Client: The surface for the binder to cover is a mostly helical face of LYR motif-containing protein 9, from Myrmicinae ants.

The target sequence is MANRMVGSATINTSKQLYKYLLRECEKLPKHTQQFYKHSVKQSFKQHVSESDEERIQQIMEKALLDAKWVIQKYNQPGGTPTPK

The starting nanobody, numbered sequentially along its chain, is QVQLQESGGGLVQAGGSLRLSCAASGRTLSDYVIGWFRKAPGKEREFVAAILWNGDNPYYADSVKGRFAFSRDNAKNTVYLQMNSLKPEDTAVYYCVAQEEFMFLRPDASDYSYWGQGTQVTVSS

Predicted starting complex, target first:
Amino acid sequence: MANRMVGSATINTSKQLYKYLLRECEKLPKHTQQFYKHSVKQSFKQHVSESDEERIQQIMEKALLDAKWVIQKYNQPGGTPTPK
Amino acid sequence: QVQLQESGGGLVQAGGSLRLSCAASGRTLSDYVIGWFRKAPGKEREFVAAILWNGDNPYYADSVKGRFAFSRDNAKNTVYLQMNSLKPEDTAVYYCVAQEEFMFLRPDASDYSYWGQGTQVTVSS
Repeated sequence: MANRMVGSATINTSKQLYKYLLRECEKLPKHTQQFYKHSVKQSFKQHVSESDEERIQQIMEKALLDAKWVIQKYNQPGGTPTPK
Repeated sequence: QVQLQESGGGLVQAGGSLRLSCAASGRTLSDYVIGWFRKAPGKEREFVAAILWNGDNPYYADSVKGRFAFSRDNAKNTVYLQMNSLKPEDTAVYYCVAQEEFMFLRPDASDYSYWGQGTQVTVSS
């Protein structure tokens, strides 16, 4: 299994990724945290039965990219998210 | 390309029930989030409920928890919104929505690329 470096953390397992993503949700505005934490929990339940190692790595890579997108959405230059 | 068609709206007395359907066509929806938004006159589009297509636990807005139930029939590429104990404030056009997504349900209407045409729900007191 290839090592993944995210900031100062090394993420090699599903459990490490789960903990990392929940901690990243705590960086979000308080009113959004419950929503995104729910999403992380459901996403991991959805994929718990996956056994193909290459597919597992693709899932983990995609999850990290999606998390970066969420963090950047709330940390845009100027510090103000655009509401819709 | 995903196309969404809602049905099941109508007029109902307060306390009544309706079941909305959303048929998806075009592609298998693995790796999509599917959900419902609603728009009442003079109000912005409001999140109602969403689920990852292959997930088992929908997320509901607080205003509908315990009254609305989301379900899915994978063989028909169709999702349902069972709406019970309807209130006049539930009156709105209800939209089925979808977005390519792997990990996260999305709370904002602007995060969804695919929208149905909408179905009107009117709850009279």

Consultant: All structures and outcomes here come from computational predictions of the interface, and none is measured.

Client: Compared with the starting design, does Y59L/P107K/S110G improve binding?

Consultant: No, predicted binding is on a par. Neither design has a dependable pose, so there are no contacts to interpret. The starting design remains the running best.

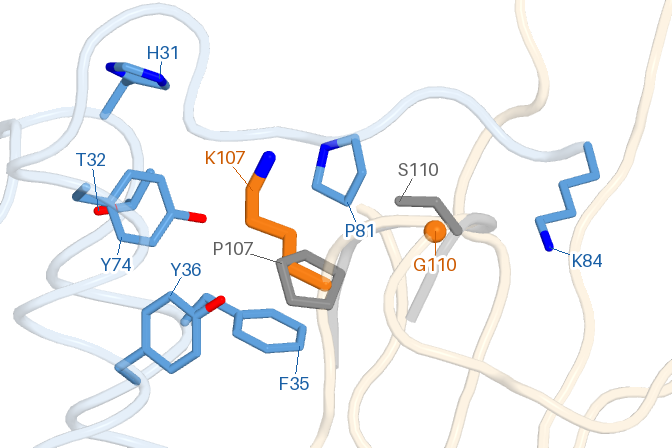
P107K and S110G near target Phe35, Tyr36 and Tyr74, with old side chains gray, new ones orange and target residues blue. The close-ups each come from a single predicted structure, whose polar contacts are dashed; only those that persist from model to model count as bonds in the text.

Client: Would R106N/P107H bind better or worse than the running best?

Consultant: Better, by prediction, and it becomes the running best. A credible pose appears, with CDR3's His107 resting on target Phe35 and making a backbone hydrogen bond to Tyr36. Asn106 only grazes the target, so the histidine looks more useful, though neither substitution is tried alone.

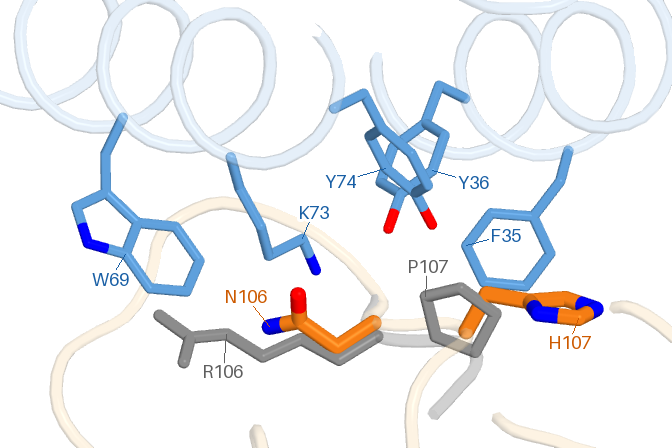
P107H and R106N beside target Phe35, Tyr36 and Trp69.

Client: Up, down or flat: how does D31E/N106R affect binding?

Consultant: Down, in the model. Arg106 lies against target Trp69, while CDR1 position 31 has no lasting contact before or after. Elsewhere, binder Phe102 leaves Trp69 and Glu101 loses its backbone bond to target Lys62, which may outweigh the arginine's packing.

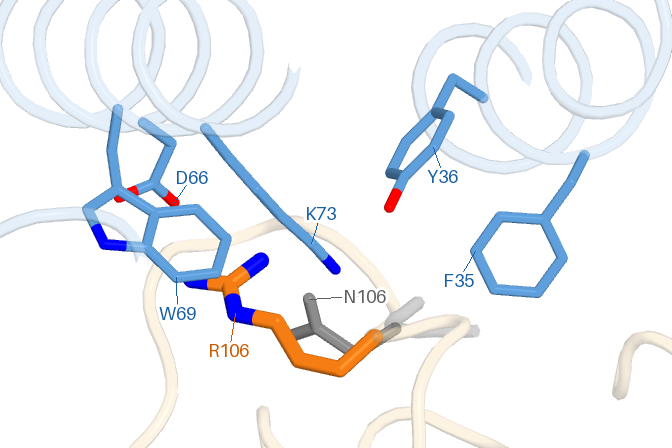
N106R near target Asp66, Trp69 and Lys73.

Client: What would you anticipate from L52Y/G55D/P58G?

Consultant: A large predicted decline, with no reliable pose left. In the running best, CDR2's Leu52 sits against target Gln42, Ser43 and Gln46, while Gly55 and Pro58 skim the surface. A bulkier ring could crowd that spot, or the glycine and proline changes could reshape the loop.

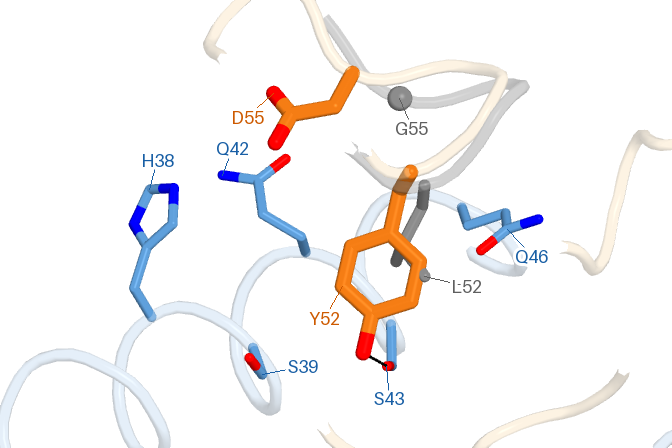
L52Y and G55D facing target Gln42, Ser43 and Gln46.

Client: So if I introduce M103A/F104I/H107P, does binding go down?

Consultant: Yes, predicted binding drops sharply and the pose becomes uncertain. CDR3's Met103 and Phe104 normally lie between target helices, both touching Ala63 and Asp66. Shrinking them while removing His107's ring from target Phe35 probably strips away too much packing.

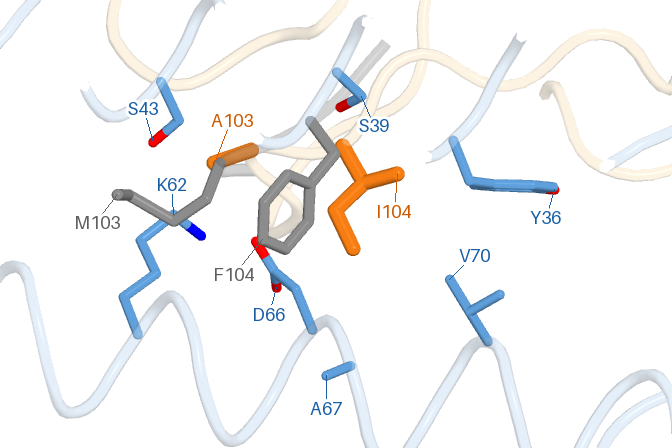
F104I and M103A among target Ser39, Ser43, Asp66 and Ala67.

Client: Is V33A/E101A/N106R worse than the running best?

Consultant: No, it is predicted to be far better, and it takes over as the running best. The pose shifts: Arg106 packs on target Trp69 and forms a salt bridge with Asp66, and binder Asp31 pairs with Lys62. Ala101 gives up the glutamate's backbone bond to Lys62 and just brushes Asp66; position 33 still has no steady contact.

Arg106 also features in the earlier decline, so context seems to matter. Removing a negative charge near target Asp66 may help, but no variant isolates that.

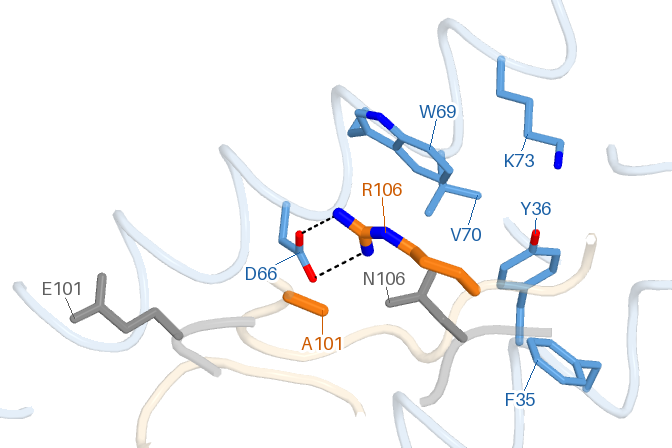
N106R and E101A near target Asp66 and Trp69.

Client: Does Y59T/M103N improve on the new running best?

Consultant: No, computed binding declines steeply. Thr59 in CDR2 hardly reaches target Phe35 and His38, where the tyrosine packs. Asn103 hydrogen-bonds to target Ser43 but loses methionine's contact with Leu21 and Phe44. That polar bond seems poor compensation for the lost packing.

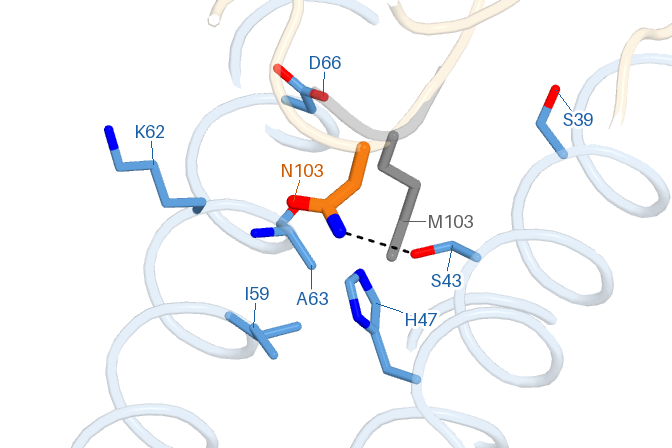
M103N near target Ser43, Ala63 and Asp66.

Client: Would Y59I alone bind better or worse?

Consultant: Far worse, the prediction says. Ile59 still touches target Phe35 and His38 and adds Ser39, so its own contacts don't explain the drop. Binder Asn54 and Asn57 lose backbone bonds to Gln46 and His38, suggesting that tyrosine helps seat CDR2.

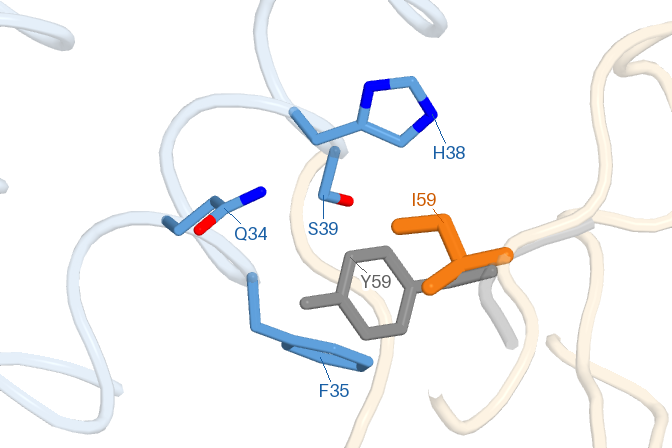
Y59I against target Phe35, His38 and Ser39.

Client: Up, down or flat for M103A?

Consultant: Down, as modelled. Ala103 keeps target Ala63 and the backbone bond to Asp66, but cannot reach Leu21, Ser43 or Phe44. This largely hydrophobic pocket appears to need filling.

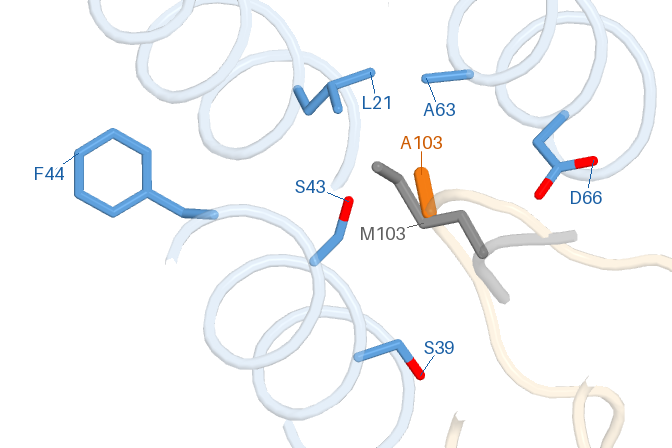
M103A facing target Leu21, Phe44 and Ala63.

Client: What outcome would you expect from D31L/Y59F/R106K?

Consultant: A predicted decline. Phe59 keeps the packing on target Phe35 and His38 and adds Gln34. Leu31, however, cannot pair with Lys62, and Lys106 stays on Trp69 without bridging to Asp66, despite its positive charge. The lost salt bridges are the likeliest cause.

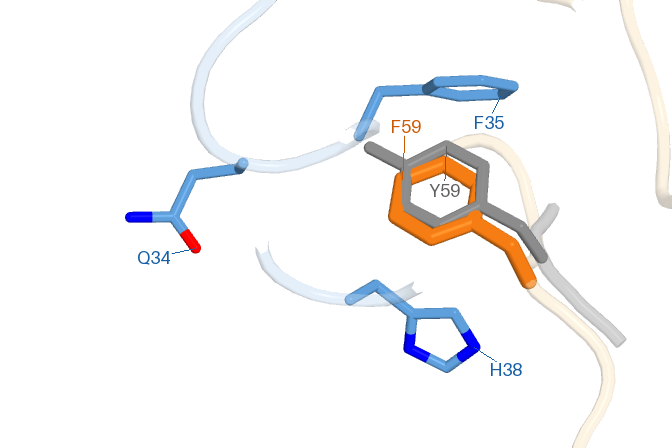
Y59F beside target Gln34, Phe35 and His38.

Client: If I introduce D56E/L105I/D111F, does binding go down?

Consultant: Yes, it falls a long way in the model. Phe111 in CDR3 spreads over target Trp69, Val70, Lys73 and Tyr74, but forfeits aspartate's salt bridge with Lys73. Ile105 stays on Phe35 without the backbone bond to Ser39, and Glu56 loses a faint touch on Gln42. The added hydrophobic contact apparently cannot cover these losses.

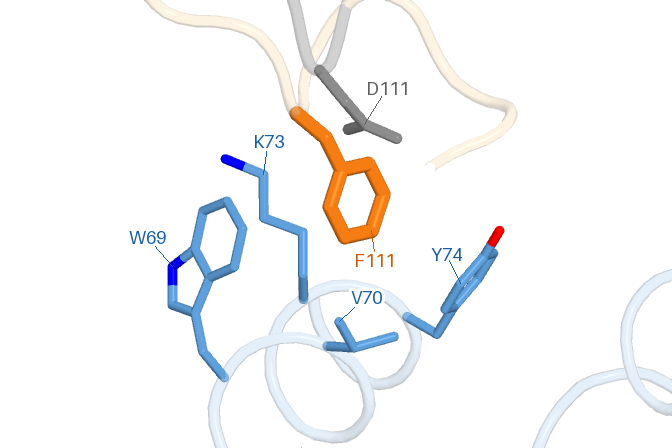
D111F near target Trp69, Val70, Lys73 and Tyr74.

Client: Is D56F/A101E/L105I worse than the running best?

Consultant: Yes, much worse by prediction. Ile105 holds both Phe35 and the Ser39 bond this time, and Phe56 only skims target Gln46. Glu101 brings negative charge back near target Asp66 and Lys62, and binder Asp31 loses its bridge to Lys62. Charge interference is plausible, though unproven.

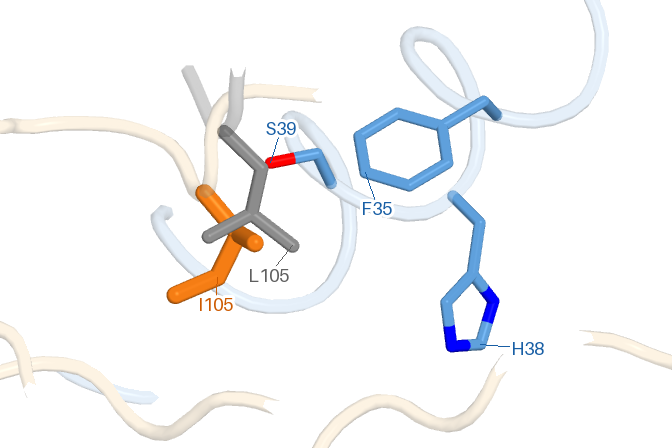
L105I beside target Phe35, His38 and Ser39.

Client: Does D111P improve binding?

Consultant: No, predicted binding declines severely, and no trustworthy pose remains. Asp111 packs on target Trp69 and pairs with Lys73. Proline removes the charge and constrains the backbone, and either could unsettle CDR3.

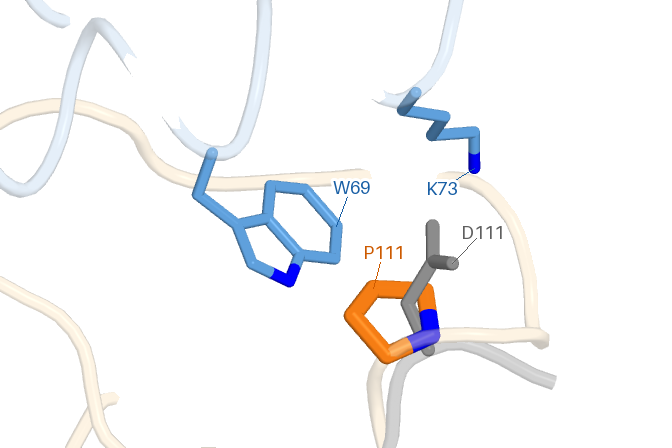
D111P laid onto the earlier design's pose, near target Trp69 and Lys73.

Client: Would M103F bind better or worse?

Consultant: Better, according to the model, so it is the new running best. Phe103 keeps methionine's contacts with target Leu21, Ser43, Phe44 and Ala63, adding packing on Asp66 and a backbone bond to Ser43. Binder Phe102 stops packing on Asp66, but the rigid ring at 103 probably fills the pocket more snugly.

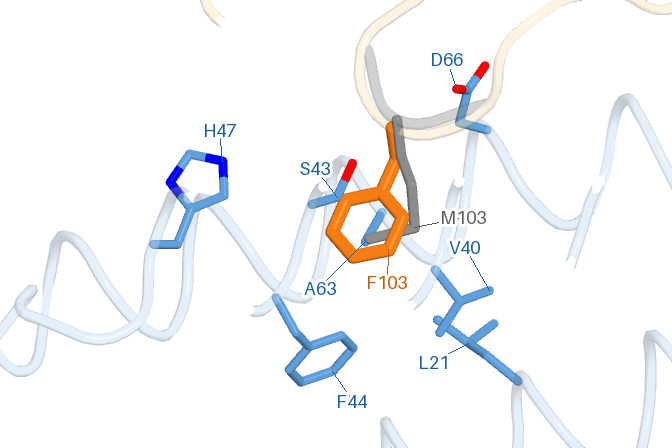
M103F among target Leu21, Ser43, Phe44 and Ala63.

Client: Up, down or flat for R106I?

Consultant: Far down, as computed, without a convincing pose. Isoleucine cannot reproduce arginine's salt bridge to target Asp66, and is shorter for lying along Trp69. Since an earlier design docks with Asn106, this dependence may be specific to the shifted pose.

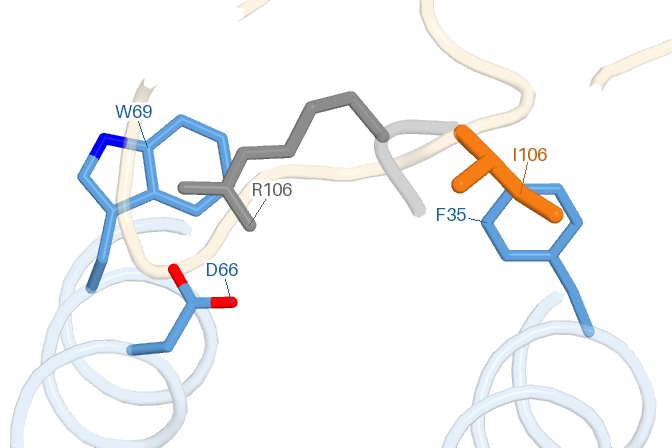
R106I laid onto the earlier design's pose, near target Asp66 and Trp69.

Client: What would you anticipate from A101S/F102H?

Consultant: A large predicted decline. Ser101 gains a hydrogen bond to target Asp66. His102 keeps Lys62 and the backbone bond to Asp66, but loses phenylalanine's packing on Ile59 and Ala63, and binder Asp31's salt bridge goes too. The more polar ring probably suits that nonpolar patch poorly.

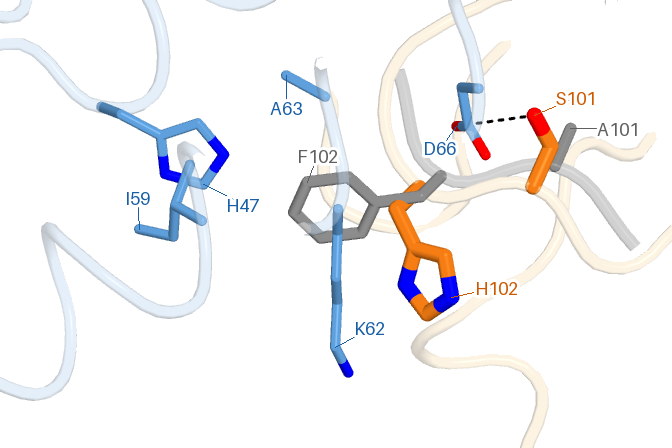
F102H and A101S near target Ile59, Lys62, Ala63 and Asp66.

Client: So with P58T/F104Q, does binding go down?

Consultant: Yes, predicted binding drops heavily. Phe104 nestles among target Tyr36, Ser39, Val40, Asp66, Ala67 and Val70, whereas Gln104 touches only Trp69 and Val70 and loses the backbone bond to Asp66. Thr58 gives up just a light touch on His38, so the vacated groove is the likelier cause.

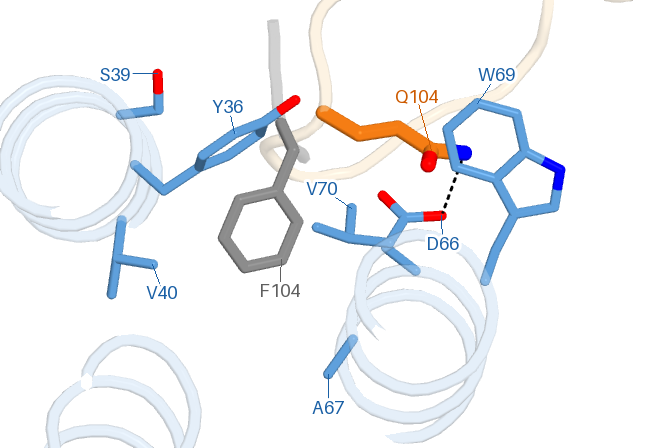
F104Q near target Tyr36, Val40, Trp69 and Val70.

Client: Is F103R worse than the running best?

Consultant: Yes, far worse in the prediction. Arg103 keeps packing on target Ser43 and the backbone bond to Asp66, but abandons Leu21, Phe44 and Ala63. As with asparagine, size without hydrophobicity seems not to serve this pocket.

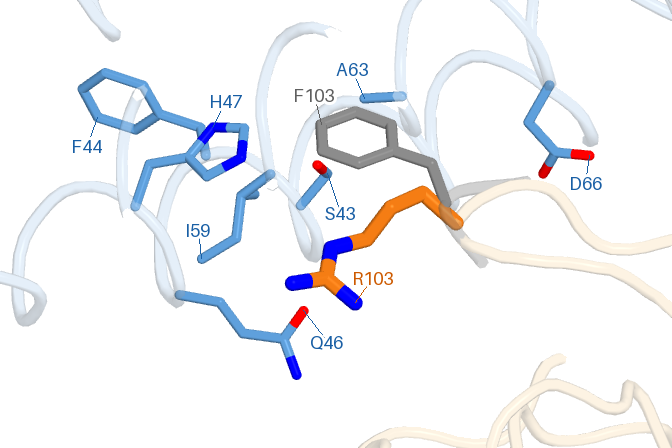
F103R near target Ser43, Phe44, Ala63 and Asp66.

Client: Which design is best overall?

Consultant: The M103F variant, which carries V33A/E101A/M103F/P107H relative to the start, with position 106 back to arginine. It is predicted to bind far better than the starting design, with a confidently modelled interface.

Its sequence is QVQLQESGGGLVQAGGSLRLSCAASGRTLSDYAIGWFRKAPGKEREFVAAILWNGDNPYYADSVKGRFAFSRDNAKNTVYLQMNSLKPEDTAVYYCVAQEAFFFLRHDASDYSYWGQGTQVTVSS

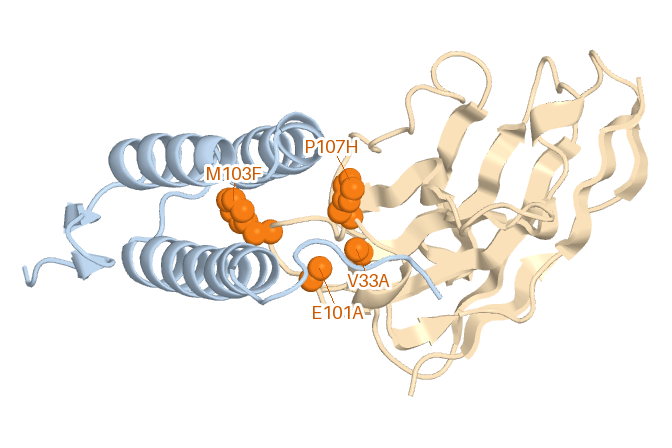
The final complex, target pale blue and binder pale orange, with side chains that differ from the start as orange spheres.

Client: What does this target want from a binder?

Consultant: The predictions favor an aromatic CDR3 core: Phe102 on target Ile59 and Ala63, Phe103 against Leu21 and Phe44, and Phe104 between Tyr36 and Val70, each with a backbone bond to Asp66. Around target Phe35, they favor the binder's Tyr59, Leu105 and His107, alongside framework Phe47.

At the rim they favor paired charges: binder Asp31 with Lys62, Arg106 with Asp66, and Asp108 and Asp111 with Lys73. Alanine looks preferable at binder position 101, though it is never changed alone.

They disfavor small, polar or charged replacements in the aromatic core, isoleucine in place of Tyr59, and trading the rim's salt bridges for hydrophobic side chains or proline.